The target is the tail fiber assembly protein from Pseudomonas.

Target sequence: MTRYYILFNSDRVLEGRYSDDRWSVIPEGAVEVEYAFWYQTMQENDGQWQLNADGTITKHPFPPPPPPTPDELFATNQAMQASLIARASQAMAPILVSLQLGDATDEETVNARSWQAYYRELKLVDITVPMPAWPEPPAAI

Starting minibinder sequence: SPAELAELRALVGRTDVRVQSGQSKDGTPLAQAIIRFARPDGYRVLDVDLSALTEEEAAELKRLAKAVKKSPEALARLIEVSEEIERR

Co-folded model of the target and the binder:
């Protein structure tokens, strides 16, 4: 009959799982549990499993991630700006070919102007603020 | 994608890795890892039997666990790997 164990660290947080059909040595201090519970702690991965002083084992919510630093926010905003500029350039590229060949439709010309205006707005966005005001892209054709 | 990497850049350095090693009854080396990592939608834990992975998979996961401290690309790859492992 296989026995199942959970190991907790010095902060009483789950640090490992063991079964005696597989592991030759079960660490000192590992807590024997029922298979169904052992398996449950493996499947429920949205929290931190902890051994309480009364011997019970409960799942605790993860603390929220720390807020981003100003440098992290700036890098995020810089990457967002670059991404939107690249998308605008992609949308304009086939129309620019038509314009150079002299066979762009009036609709294509209007569309190109809309994307160019959006491109110019993107370059003016203040990315040094935490939540920049991103302009809306033109409607896709 | 650049936008996804930008979002992940704020989450690098928020990964914790614990490894437990031992042997099977016939002396074969065993290892397990518990990896807590940040996703945009919250922290997740990956529980992995390193001994059940191929040598290439285990080496990649080890490399990613180190790289994720500073690399949003590594974090993106770790998220992909975690989803692949959970599908097994």
């Amino acid at each position: 009959m296989t026995r199942y164990y959970i190991l907790f660290n010095s902060d009483r947080v789950l640090e490992g799982r063991y079964s005696d059909d597989r592991w030759s040595v079960i660490p000192e201090g590992a807590v024997e549990v029922e298979y169904a519970f052992w398996y449950q702690t493996m499947q429920e991965n949205d929290g931190q499993w902890q051994l309480n002083a009364d011997g019970t084992i409960t799942k605790h919510p993860f603390p929220p991630p720390p807020p981003p630093t100003p440098d992290e926010l700036f890098a995020t905003n810089q990457a967002m700006q670059a991404s939107l500029i690249a998308r605008a350039s992609q949308a304009m590229a086939p129309i620019l070919v038509s314009l150079q060949l002299g066979d762009a439709t009036d609709e294509e010309t209007v569309n190109a102007r809309s994307w160019q205006a959006y491109y110019r707005e993107l370059k003016l966005v203040d990315i040094t603020v935490p939540m920049p005001a991103w302009p809306e892209p033109p409607a896709a054709i | 994608s650049p936008a996804e990497l930008a979002e992940l850049r704020a989450l690098v350095g928020r990964t914790d890795v614990r490894v437990q090693s031992g042997q099977s009854k016939d002396g074969t080396p065993l290892a397990q890892a518990i990896i807590r990592f940040a996703r945009p939608d919250g922290y997740r834990v990956l529980d992995v039997d390193l001994s059940a992975l191929t040598e290439e998979e285990a080496a990649e996961l080890k490399r990613l666990a180190k790289a994720v401290k500073k690399s949003p690309e590594a974090l993106a790859r770790l998220i992909e790997v975690s989803e692949e492992i959970e599908r097994r």

All structures and binding outcomes here are computed predictions, not experimental measurements.

## Mutant 1

The predicted interaction between the target and the Lys25His/Arg44Tyr binder is essentially unaffected, and the starting design remains the parent sequence. His25 keeps the lysine's hydrogen bond to the backbone of target Asp20 and its contact with target Ser24, but leaves target Asp21. Tyr44 only grazes target Asn45, where the arginine rested. Neither original side chain appears essential.

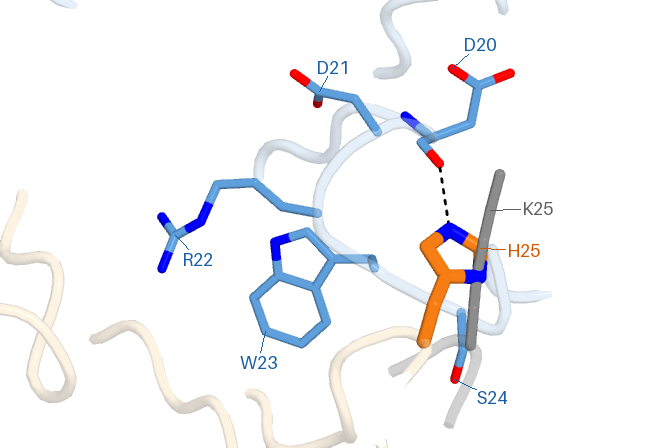
Lys25His beside target Asp20 to Ser24, with the old side chain gray, the new one orange and target residues blue. Here and below, any dashes link polar atoms that lie close in one sampled model; some don't hold up in repeat predictions, and the text doesn't count them.

## Mutant 2

Under Gln32Glu and Val45Leu, predicted affinity goes down. On the binder's second strand, Glu32 trades a hydrogen bond to the backbone of target Arg17 for a salt bridge with target Arg22, and binder Gln20 loses its hydrogen bonds to the target. Leu45 keeps the valine's contacts, so the likelier cause is glutamate, which lacks glutamine's hydrogen-bond donor.

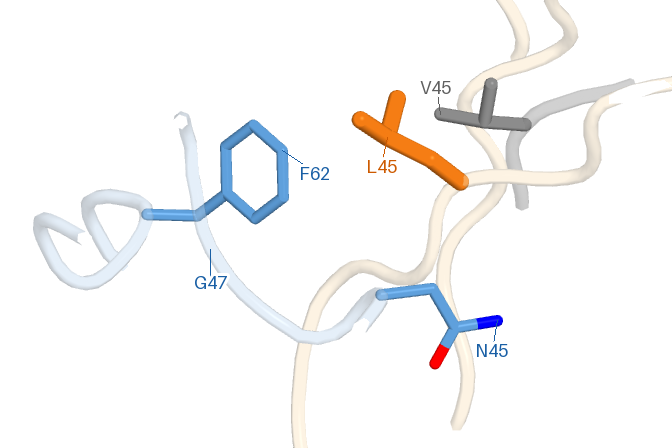
Val45Leu with target Asn45, Gly47 and Phe62.

## Mutant 3

Ala3Glu with Ser24Arg yields a binder expected to grip the target less firmly than the parent sequence. Binder position 3 makes no lasting contact in either form. Arg24, on the first strand, brings a positive charge close to target Arg22, which the serine only brushed, suggesting repulsion.

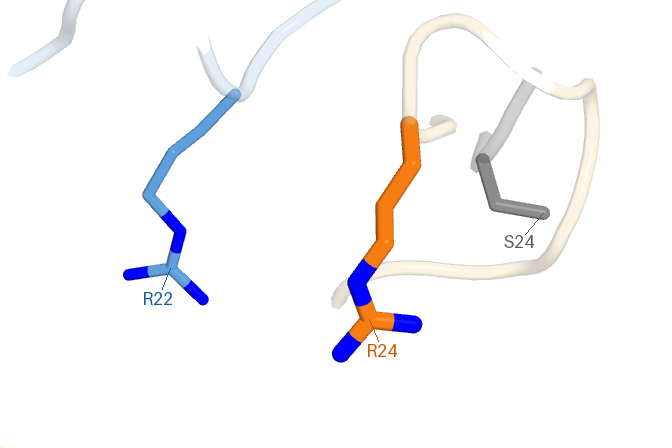
Ser24Arg near target Arg22, with the old binder overlaid on the new pose.

## Mutant 4

If Gln20Glu and Asp49Ile are introduced, the parent sequence is predicted to remain the better binder. Glu20 replaces hydrogen bonds to target Glu15 and Tyr18 with a negative charge beside that same Glu15. Ile49 gives up the salt bridge to target Arg22. Either change could contribute.

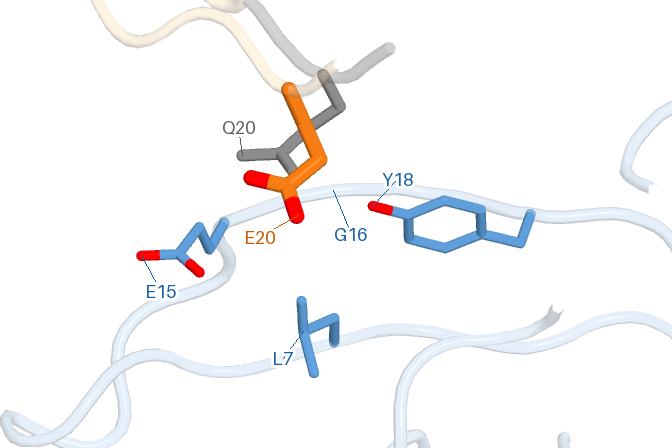
Gln20Glu with target Leu7, Glu15, Gly16 and Tyr18.

## Mutant 5

The modelled interaction between the target and the Lys25Glu/Gln32Trp mutant is about unchanged. Glu25 retains only the contact with target Ser24. Trp32 leaves target Gly16, Arg17 and Trp23 to lie against Met42, while binder Gln20 moves onto target Arg17 and Trp23. The new contacts may offset the lost ones.

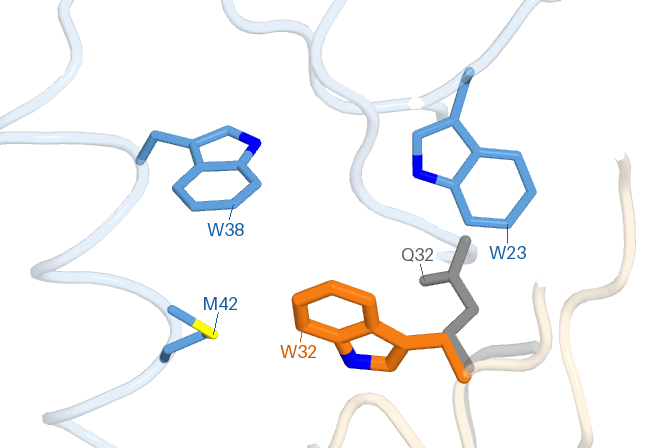
Gln32Trp with target Trp23, Trp38 and Met42, the old binder overlaid on the new pose.

## Mutant 6

Under Ser21Ala and Leu30Met, computed affinity holds steady. Binder position 21 only skims target Trp23 before and after. Met30 covers target Arg22 and Trp23 as the leucine did, suggesting that a similarly sized nonpolar side chain serves equally well.

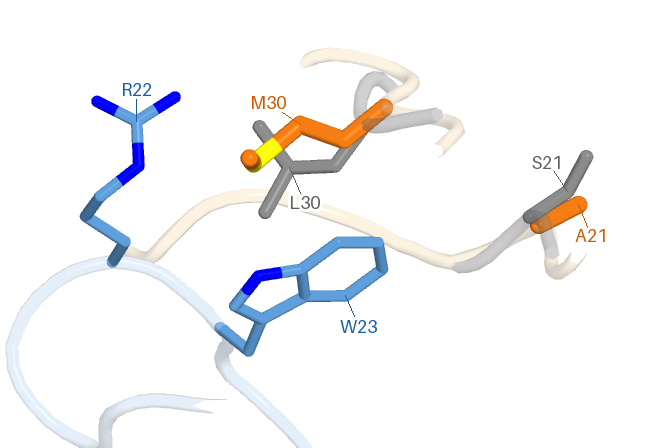
Leu30Met and Ser21Ala with target Arg22 and Trp23.

## Mutant 7

Lys25Phe with Ala31Val yields a binder predicted to hold the target about as firmly as the parent sequence. Phe25 loses the hydrogen bond to target Asp20 but lies across target Asp20, Asp21, Trp23 and Ser24, which may compensate. Binder position 31 has little or no contact either way.

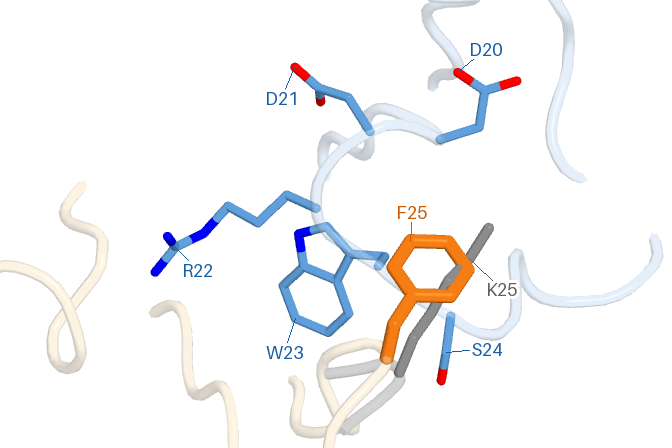
Lys25Phe beside target Asp20 to Ser24, with the old binder overlaid on the new pose.

## Mutant 8

If Ser21Leu and Gly22Phe are introduced, the parent sequence is predicted to be by far the better binder. Both original residues sit on the first strand, just reaching target Trp23. The mutant cannot be placed reliably on the target, so crowding by the larger side chains is only an inference.

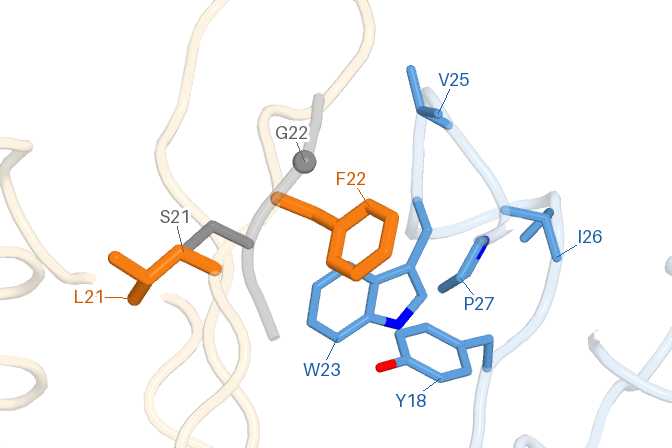
Gly22Phe and Ser21Leu with target Tyr18, Trp23 and Val25 to Pro27.

## Mutant 9

The predicted interaction between the target and the Gly22Val/Arg44Thr mutant suffers severely, and no dependable bound arrangement emerges. Binder Arg44, which rests on target Asn45, was replaceable in mutant 1, whereas both replacements of binder Gly22 accompany large losses. There may be no room for a side chain here beside target Trp23, although neither mutant isolates the glycine.

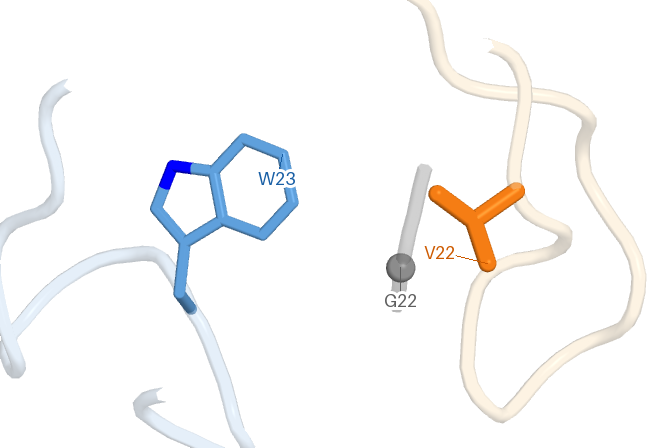
Gly22Val near target Trp23, with the mutant overlaid on the earlier design's pose.

## Mutant 10

Under Ile34Ala and Asp47Leu, expected affinity stays about level. Ala34 still touches target Glu15. On the third strand, Leu47 exchanges a salt bridge with target Arg17 for packing against target Gly16 and Arg17, so that charge pair seems replaceable. The parent sequence is still the starting design.

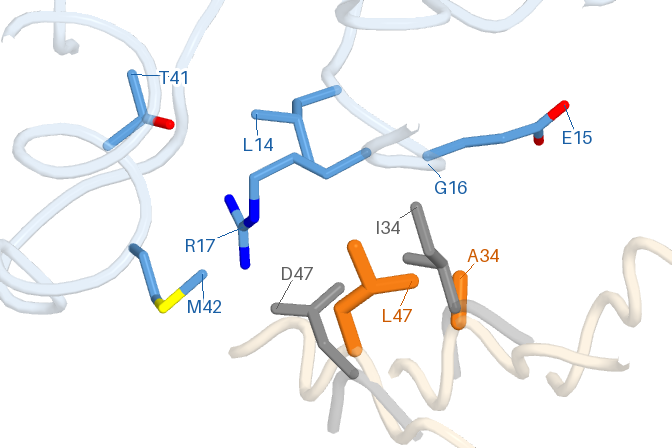
Asp47Leu and Ile34Ala with target Leu14 to Arg17, Thr41 and Met42.

## Mutant 11

Ala10Lys with Gln20Arg yields a binder predicted to grip the target more firmly, and it becomes the parent sequence. Arg20 keeps the hydrogen bond to target Tyr18, forms a salt bridge with target Glu15 and reaches target Leu7. Charge complementarity would fit both this gain and the loss with Gln20Glu.

On the first helix, Lys10 rests on target Pro68 and Thr76, where alanine only grazed the proline. Binder Pro2, Arg9 and Leu11 also gain contacts with target Arg87, Ala79 and Pro65, respectively. Neither mutation can be credited alone.

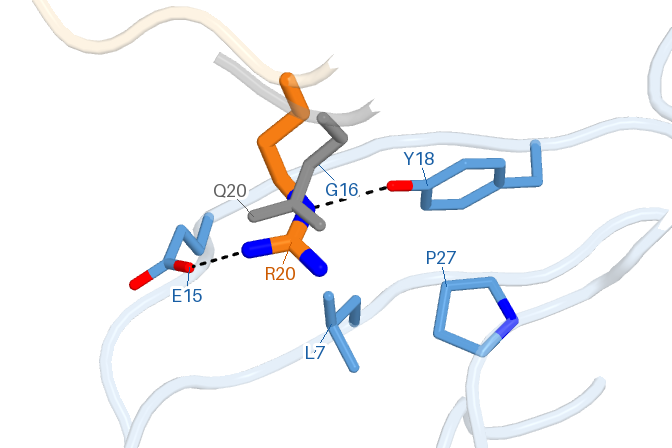
Gln20Arg with target Leu7, Glu15, Gly16, Tyr18 and Pro27.

## Mutant 12

If Glu7Leu and Ile34Pro are added, the parent sequence is expected to remain much the better binder, and the mutant has no reliable placement. Binder Glu7 has no stable contact, while binder Ile34 lies against target Glu15. Because alanine was tolerated at position 34, proline probably acts by disturbing the second strand, as it lacks a backbone amide hydrogen.

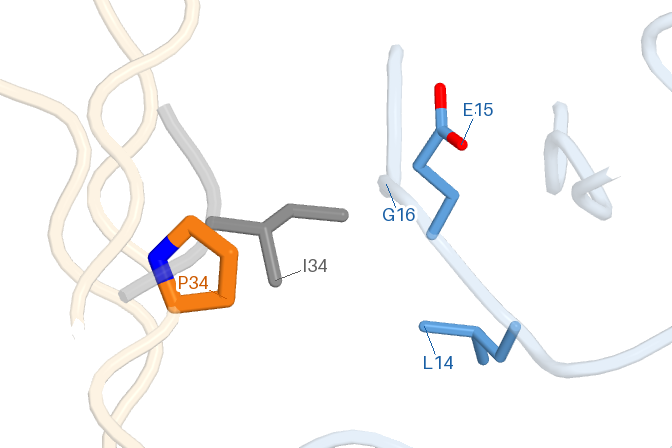
Ile34Pro with target Leu14, Glu15 and Gly16.

## Mutant 13

The computed interaction between the target and the Ala38Val/Tyr43His mutant suffers greatly. Both loop positions lose contact with target Pro65, as does binder Leu11, although His43 stays on target Phe62. The first helix also releases target Ala79 and Arg87. A poorer fit around Pro65 is plausible, but the mutations' effects cannot be separated.

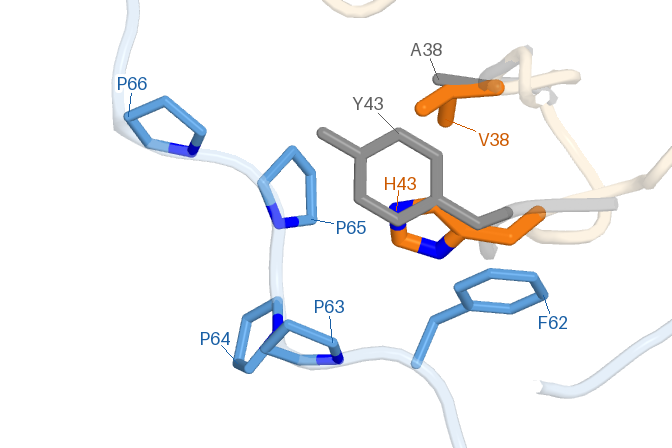
Tyr43His and Ala38Val with target Phe62 and Pro63 to Pro66.

## Mutant 14

Under Leu30Ala and Asp49Glu, predicted affinity falls sharply, leaving no trustworthy model of the complex. Alanine is probably too small to cover target Arg22 and Trp23 as leucine and methionine do. Glu49 keeps the charge that paired with target Arg22, but its extra length may also matter.

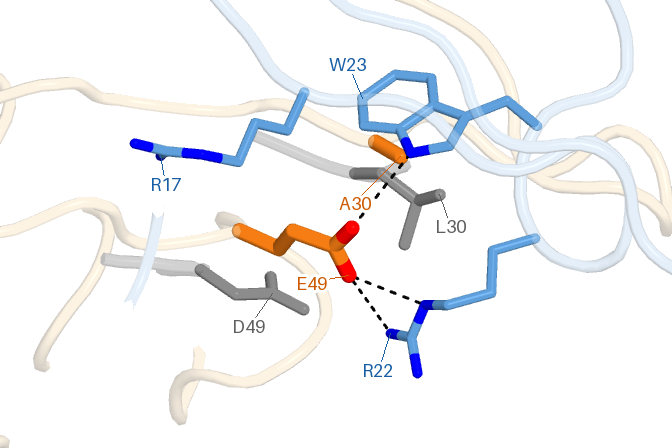
Asp49Glu and Leu30Ala with target Arg17, Arg22 and Trp23.

## Mutant 15

Arg18Phe with Arg44Asp yields a binder modelled to grip far less firmly than the parent sequence. Phe18, on the first strand, touches target Glu15 but cannot reproduce the arginine's salt bridge. Asp44 largely withdraws from target Asn45 and Asp46. Both mutations remove positive charge near acidic target residues, which may explain the loss.

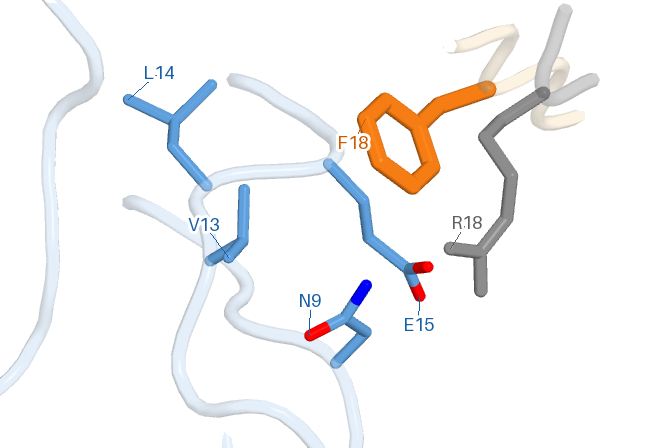
Arg18Phe with target Asn9, Val13, Leu14 and Glu15.

## Mutant 16

If Arg18Met and Ala38Ile are introduced, the parent sequence is predicted to stay the better binder. Met18 reduces the salt bridge with target Glu15 to simple packing, again suggesting that the charge matters. Ile38 keeps contact with target Pro65 but binder Leu11 loses it, so added bulk may contribute.

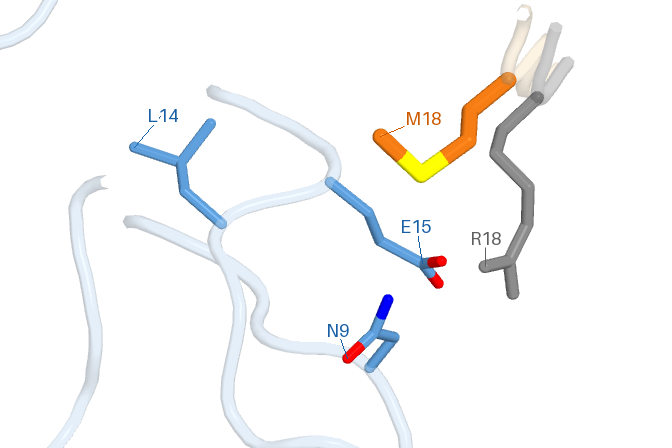
Arg18Met with target Asn9, Leu14 and Glu15.

## Mutant 17

The predicted interaction between the target and the Ser21Phe/Arg36Leu mutant suffers. Local contacts do not explain this: Phe21 still only brushes target Trp23, and Leu36 still meets target Phe62. Farther away, the binder's first helix loses contacts with target Thr76, Ala79 and Arg87.

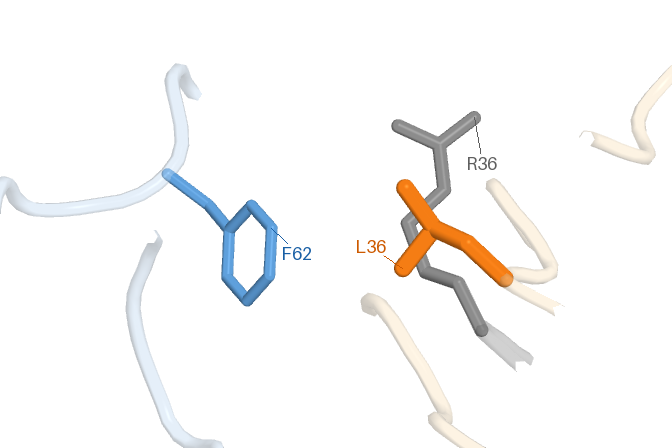
Arg36Leu with target Phe62.

## Mutant 18

Under Tyr43Lys and Asp49Asn, predicted affinity goes up, and both mutations are kept. Lys43 gives up the tyrosine's packing against target Phe62 and Pro65 and finds no lasting partner. Asn49 drops the salt bridge with target Arg22, hydrogen bonds to target Arg17 and the backbone of target Met42, and rests against that methionine.

The binder shifts, its Lys25 gaining a backbone hydrogen bond with target Arg22 while its first helix loses contacts. Asparagine can both donate and accept hydrogen bonds, which may favor this arrangement, but neither mutation is tested alone.

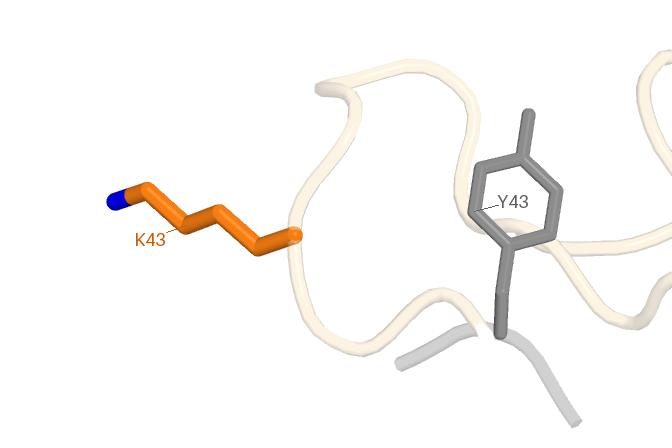
Tyr43Lys, with the old binder overlaid on the new pose and no target residue near enough to draw.

## Final design and target preferences

The best design is mutant 18, which carries Ala10Lys, Gln20Arg, Tyr43Lys and Asp49Asn. It is predicted to bind far better than the starting design, and its interface is modelled with confidence.

Final sequence: SPAELAELRKLVGRTDVRVRSGQSKDGTPLAQAIIRFARPDGKRVLDVNLSALTEEEAAELKRLAKAVKKSPEALARLIEVSEEIERR

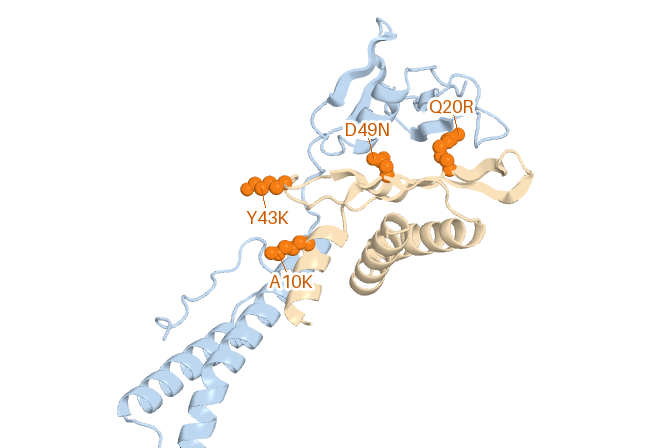
The final complex, with the target pale blue, the binder pale orange and side chains that differ from the start as orange spheres.

Because every mutant carries two mutations, preferences at single positions are inferences. The predictions favor arginine at binder positions 18 and 20, facing target Glu15. Around target Trp23, they favor glycine at binder position 22 and leucine or methionine at 30. They also favor asparagine at binder position 49, bridging target Arg17 and Met42, when it comes with lysine at 43.

The rest of the modelled interface relies on backbone hydrogen bonds from binder Gln23, Lys25 and Asp47 to target Ser24, Arg22 and Asn45, respectively. Binder Arg14 pairs with target Glu72, binder Gln32 bonds to the backbone of target Arg17, and binder Arg36, Val45 and Asp47 gather around target Phe62. Binder position 25 tolerates varied side chains.

The predictions disfavor like charges near target Glu15, Arg22 or Asp46. On the binder, they also disfavor uncharged side chains at position 18, bulk at 22, truncation at 30, proline at 34 and possibly branched side chains at 38.